The target is a probable glycine cleavage system H protein from a Candidatus Bathyarchaeota archaeon.

Target sequence: MKYKEYDFPDDLYYTDRHLWVKKESDGTITIGFNDLAQKLIGKVMFVRLPKKGAVLEAGKEFGTVESVKWVERLKAPVSGVVKDVNASLRTNPKLVNQEPYNAWFIKVEPTEKLEEELSKLIHGEKLVEWIKKEVEEKTKGK

Starting binder: SLERATKDDFEEVRDQFQVVLDNFKELIDRVKKGSGMTPEEVLKEFEDLVIMFKLVLRHFEELVERYIYFNLQ

Predicted complex (target, then binder):
């Protein structure tokens, strides 16, 4: 859905730090930076991501997104093992601004805790109210 | 803990330098083409890119220190 100029696909899960999370048909998890986050941080200069095989623990830092304005420390939304890393973001980080929902960061092989961890994320019927609240709070004074 | 600098670590820093360089090139091209930027906007963008270059240089210095530490033992 769109709220003001911000796009939030309604088939995704979101963290309160504005990562999007997609459950793929093969059971893997894809993670990226949402439209509100990329607009707030400004021009993305560097994206630092873990290597394939890195072990993630939900709530722990796994990488960074950096602009001149801010360094966003990325916290894992789910536990698991990094299956793939989007290598294009190392040399073309502006894709995060241009195509946030196509500029995925990592793909994760999750643990058996996946459904519990996803249940704590914003999705479904809660999404509309959360979007309105977040956009109003984060863009206050604009 | 302190870890040995790897080839991939140096390649990452090289790629970060290249991103900054590409952004300087793009900004210079926009200025040459009369993109409608004010002098203040141009100055701000150059200053921001200088800041980002200094951060990458610091990264490189840290890798060199790690390399020296593990190779001069």
């Amino acid at each position: 859905m769109k709220y003001k100029e911000y796009d939030f696909p309604d088939d995704l899960y979101y963290t309160d730090r504005h990562l999007w999370v997609k459950k793929e048909s093969d059971g893997t998890i894809t993670i990226g930076f949402n439209d509100l986050a990329q607009k707030l941080i400004g021009k993305v200069m560097f994206v630092r991501l873990p290597k394939k095989g890195a072990v993630l623990e939900a709530g722990k830092e796994f990488g960074t997104v950096e602009s001149v304005k801010w360094v966003e420390r990325l916290k894992a939304p789910v536990s698991g093992v990094v299956k793939d890393v989007n290598a294009s973001l190392r040399t073309n980080p502006k894709l995060v601004n241009q195509e946030p929902y196509n500029a995925w960061f990592i793909k994760v092989e999750p643990t058996e805790k996946l459904e519990e961890e996803l249940s704590k994320l914003i999705h479904g019927e809660k999404l509309v109210e959360w979007i309105k609240k977040e956009v109003e709070e984060k863009t206050k004074g604009k | 803990s302190l870890e040995r600098a790897t080839k991939d670590d140096f390649e990452e820093v090289r790629d970060q330098f290249q991103v900054v360089l590409d952004n300087f090139k793009e900004l210079i091209d926009r200025v040459k083409k009369g993109s409608g930027m004010t002098p203040e906007e141009v100055l701000k963008e150059f200053e921001d890119l200088v800041i980002m270059f200094k951060l990458v240089l610091r990264h490189f210095e840290e890798l060199v220190e790690r390399y020296i530490y593990f190779n001069l033992q």

All structures and binding outcomes here are computed predictions, and none has been measured.

What would you anticipate from D48T/L55F? The binder's Asp48 rests against the target's Val68, while its Leu55 grazes the target's Glu66. Predicted binding declines. Thr48 keeps the Val68 contact, but Phe55 only skims the target's Phe46, Ser67 and Val68, and the binder's Glu12 loses a salt bridge to the target's Arg48. The ring seems to add bulk without a snug fit, though either change could be responsible.

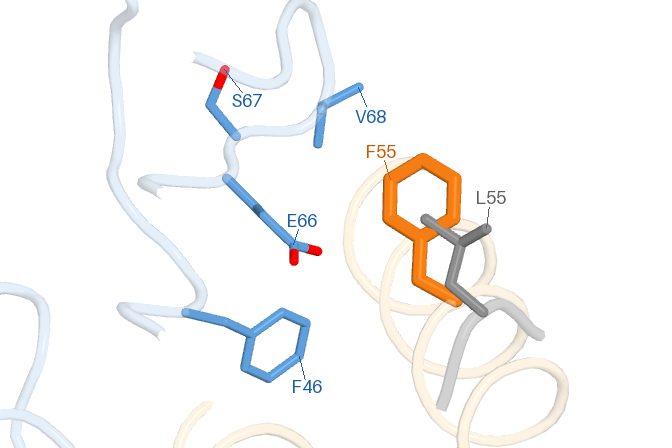
L55F near the target's Phe46, Glu66, Ser67 and Val68, with the old side chain in gray, the new one in orange and target residues in blue. Here and below, any dashes link polar atoms that lie close in one sampled model; the description keeps to bonds found in a majority of the models.

Is D8K/D15Q a stronger or weaker predicted binder than the baseline? The binder's Asp8 and Asp15 both form salt bridges with the target's Arg90, and Asp15 also touches its Thr91. Much weaker, with no reliable bound arrangement emerging. Reversing one negative charge and neutralizing the other probably undoes the attraction to Arg90.

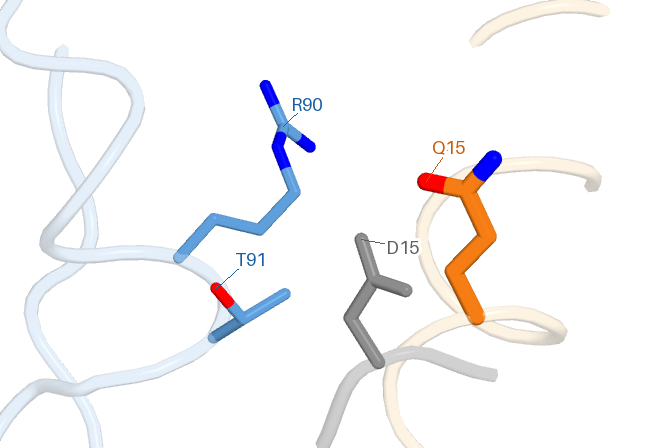
D15Q with the target's Arg90 and Thr91.

Is predicted binding lost with L49Y/H59D? The binder's Leu49 and His59 only brush the target's Met45 and Arg48, respectively. No, it's gained, and this becomes the baseline. Tyr49 lies against Met45 and hydrogen-bonds to the target's Lys43, while Asp59 forms a salt bridge with Arg48. The binder's Glu26 also picks up a bridge to Lys43. Both changes turn marginal contacts into complementary ones, so either or both may help.

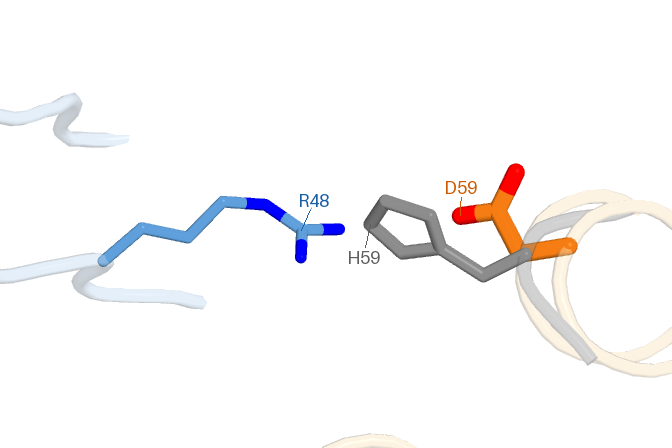
H59D beside the target's Arg48.

What would you expect from Q16F/N23S? The binder's Gln16 leans on the target's Phe46, and its Asn23 hydrogen-bonds to the target's Lys43 and touches Met45. A predicted improvement, and both changes carry forward. Phe16 spans the target's Phe46, Arg48 and Arg90, while Ser23 keeps the hydrogen bond but lets go of Met45. Aromatic rings pack well against other rings and arginine side chains, making Phe16 a plausible contributor, though its effect isn't isolated.

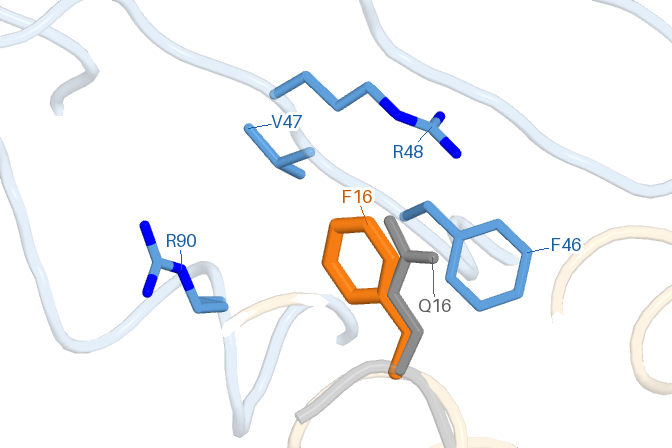
Q16F among the target's Phe46, Val47, Arg48 and Arg90.

Does D8K alone make a stronger or weaker binder in the model? In this baseline, the binder's Asp8 bridges to the target's Lys51 and Arg90. A far weaker one. Lys8 finds no stable partner. This single change gives up the salt bridges and brings positive charge to a positive patch, which likely explains the drop.

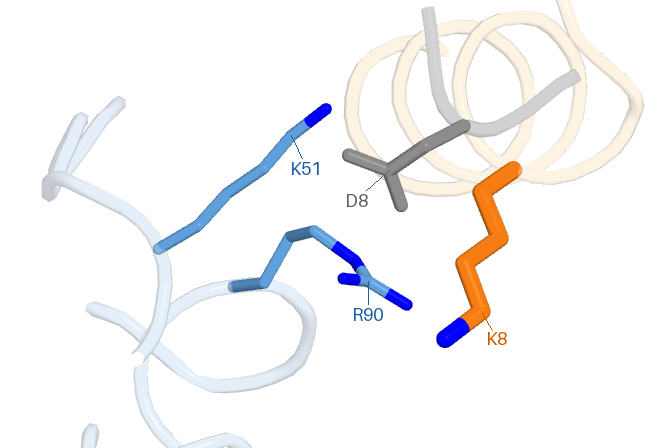
D8K near the target's Lys51 and Arg90.

Does E12K/S23G cost any predicted binding? The binder's Glu12 sits against the target's Arg90, and its Ser23 hydrogen-bonds to the target's Lys43. Yes, a great deal. Lys12 still touches Arg90, now placing like charges together, and Gly23 has no lasting target contact. Repulsion, the missing hydrogen bond and glycine's tendency to loosen a helix could all contribute.

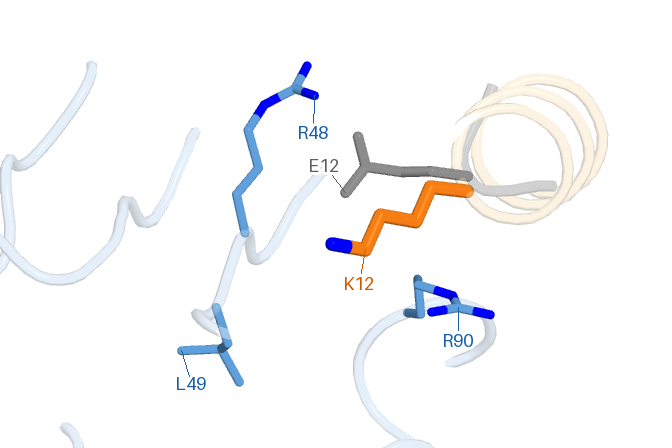
E12K with the target's Arg48, Leu49 and Arg90.

If you tried L55R, what would you anticipate? The binder's Leu55 still only just reaches the target's Glu66. Computed binding improves, and Arg55 joins the baseline. It forms a salt bridge with Glu66, hydrogen-bonds to the backbone of the target's Ser67 and Val68, and lies along Val68, which the binder's Ile51 now touches too. Arginine's reach and hydrogen-bond donors appear well matched to this acidic, polar spot.

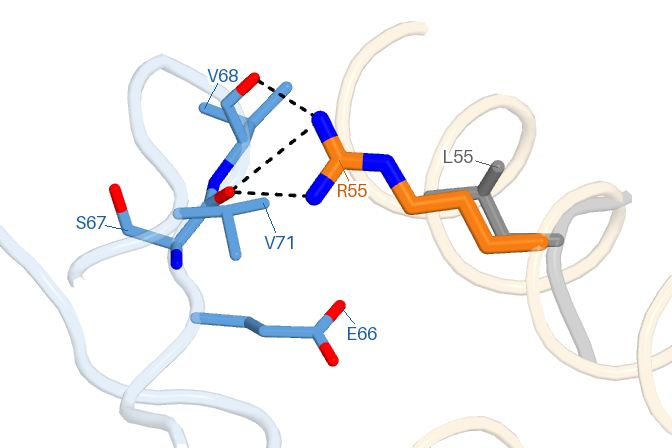
L55R beside the target's Glu66, Ser67, Val68 and Val71.

Which describes R55W, stronger or weaker predicted binding? It replaces the binder arginine that engages the target's Glu66, Ser67 and Val68. Weaker, so Arg55 stays. Trp55 settles against the target's Val71 instead, without the salt bridge or backbone hydrogen bonds. A large hydrophobic surface seems a poor substitute for that polar network.

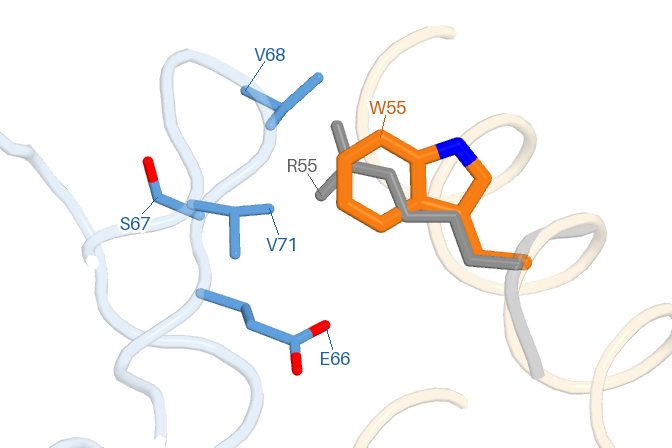
R55W with the target's Glu66, Ser67, Val68 and Val71.

Is modelled binding lost with D15K/V20A? The binder's Asp15 pairs with the target's Arg90 and touches Thr91, while its Val20 contacts the target's Phe46. Yes, it falls sharply. Lys15 puts a positive charge next to Arg90, and Ala20 no longer holds a contact. The binder's Asp8 also loses its bridge to Arg90, although Glu12 gains one. Charge repulsion and thinner packing are both plausible causes.

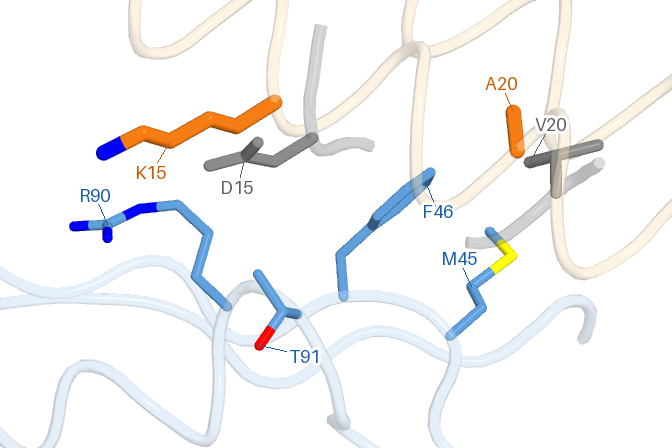
D15K/V20A near the target's Met45, Phe46, Arg90 and Thr91.

What outcome would you expect for D48N? The binder's Asp48 nestles against the target's Val68. Essentially no change in predicted binding, so the baseline stands. Asn48 keeps that contact, though the binder's Arg55 stops packing against Val68. The two side chains are similar in shape, which suggests the charge matters little here.

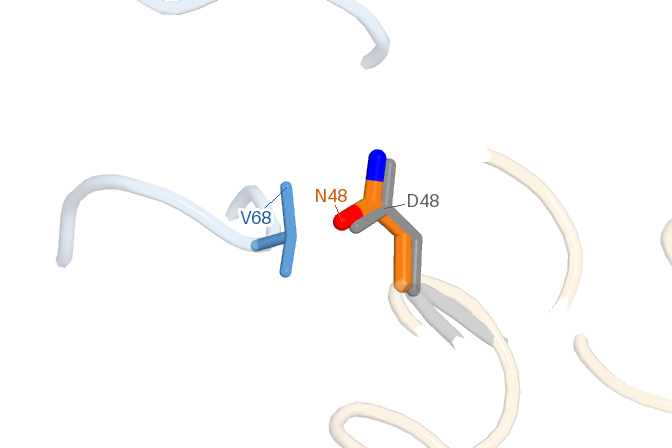
D48N beside the target's Val68.

Is K54E/D59E predicted to bind more strongly or more weakly? The binder's Lys54 has no consistent target contact, and its Asp59 bridges to the target's Arg48. More strongly, and the pair is kept. Glu54 is also out of contact, Glu59 preserves the bridge, and the binder's Met52 regains a contact with the target's Glu66. These contacts don't clearly explain the gain. Glutamate's longer reach or the binder's more negative charge might help.

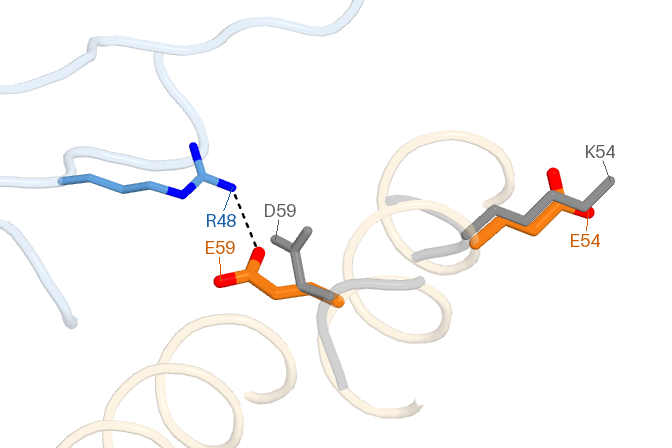
K54E/D59E, shown with the target's Arg48.

Does predicted binding suffer with F16Q/K25N? The binder's Phe16 covers the target's Phe46, Arg48 and Arg90, whereas its Lys25 makes no steady contact. Yes, it declines. Gln16 retains only Phe46, and Asn25 stays off the interface. Losing the ring's packing against the arginines is the likelier cause, though the changes come together.

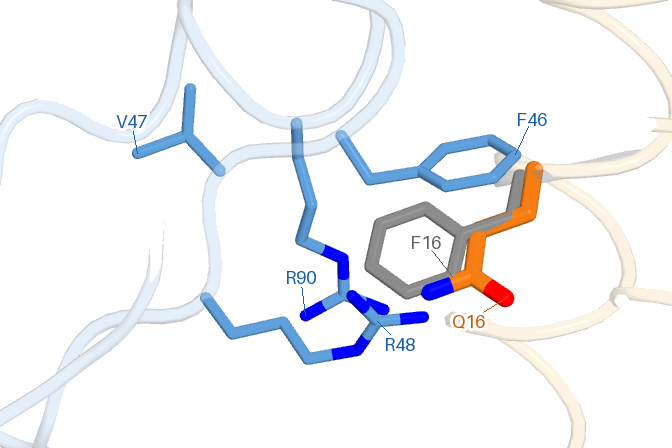
F16Q among the target's Phe46, Val47, Arg48 and Arg90.

What would you anticipate with D8V/E12Q? The binder's Asp8 pairs with the target's Lys51 and Arg90, and its Glu12 rests on Arg90. A predicted decline. Val8 hardly reaches Lys51, while Gln12 keeps its place on Arg90. Both changes remove negative charge facing a basic surface, and the missing salt bridges probably matter.

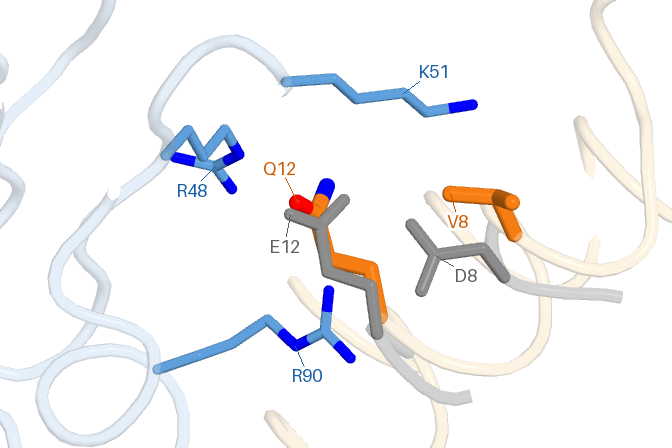
D8V/E12Q near the target's Arg48, Lys51 and Arg90.

Is Y49A/M52S a stronger or weaker binder by prediction? The binder's Tyr49 engages the target's Lys43 and Met45, and its Met52 stretches across the target's Met45, Phe46, Glu66, Ser67 and Val68. A weaker one. Ala49 drops out of the interface, and Ser52 touches only Phe46. Such short side chains presumably leave this surface poorly covered, and the tyrosine's hydrogen bond is gone too.

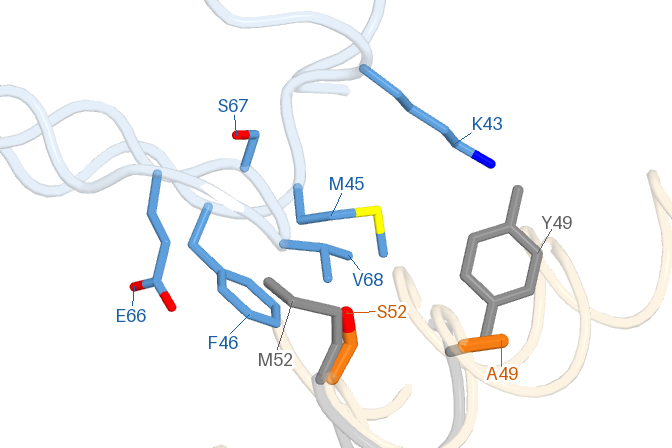
Y49A/M52S with the target's Lys43, Met45, Phe46, Glu66, Ser67 and Val68.

Is computed binding lost with D8Q? The change again replaces the binder aspartate that bridges to the target's Lys51 and Arg90. Yes, it declines, though less than with lysine earlier. Gln8 touches Lys51 and hydrogen-bonds to it, but forms no salt bridges. A neutral polar group apparently makes only a partial substitute for the charge.

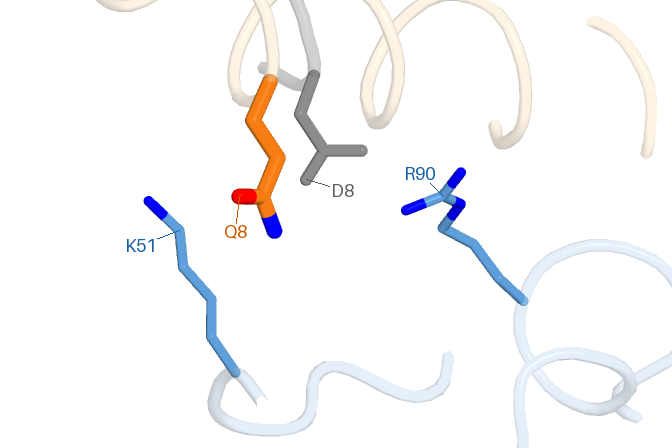
D8Q beside the target's Lys51 and Arg90.

What would you expect from D8E/F16T? The binder's Asp8 reaches the target's Lys51 and Arg90, and its Phe16 lies against the target's Phe46, Arg48 and Arg90. A large predicted decline. Glu8 bridges only to Lys51, Thr16 touches only Phe46, and the binder's Arg14 ends up near the like-charged Arg90. Both changes give up contact with Arg90, which may explain the size of the loss, but their shares can't be separated.

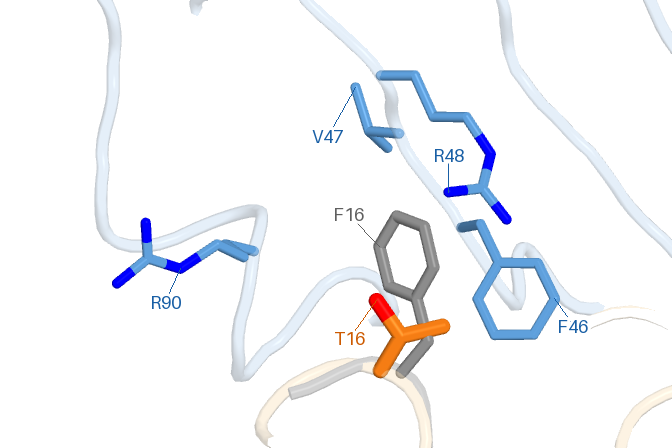
F16T among the target's Phe46, Val47, Arg48 and Arg90.

The best design overall is the K54E/D59E candidate, which carries Q16F/N23S/L49Y/K54E/L55R/H59E relative to the start. It is predicted to bind far better than the starting binder, with a confidently modelled interface.

Final binder: SLERATKDDFEEVRDFFQVVLDSFKELIDRVKKGSGMTPEEVLKEFEDYVIMFERVLREFEELVERYIYFNLQ

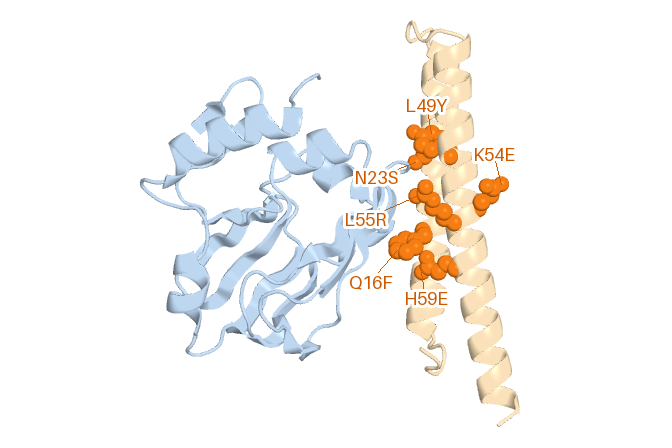
The whole final complex, with the target in pale blue, the binder in pale orange and side chains that differ from the start as orange spheres.

The predictions favor a binder that meets this target's basic residues with acidic ones. On the binder's first helix, Asp8, Glu12 and Asp15 surround the target's Arg90, with Asp8 also reaching Lys51, and Glu26 pairs with the target's Lys43 and Lys94. On the second helix, Glu59 meets the target's Arg48. Positive charge is favored at binder position 55, where arginine engages the target's Glu66 and the nearby backbone. Positions 8 and 55 have the clearest support, since single changes show their effects.

Between these charges, the predictions favor substantial packing around the target's Met45 and Phe46, supplied by the binder's Phe16, Val19, Val20, Tyr49, Met52 and Val56. The hydroxyls of the binder's Ser23 and Tyr49 add hydrogen bonds to the target's Lys43, and binder position 48 accepts aspartate or asparagine. The models argue against lysine at binder positions 8, 12 and 15, a neutral residue at 8, aromatics at 55, and smaller side chains at 16, 20, 49 and 52, though much of that evidence comes from paired changes.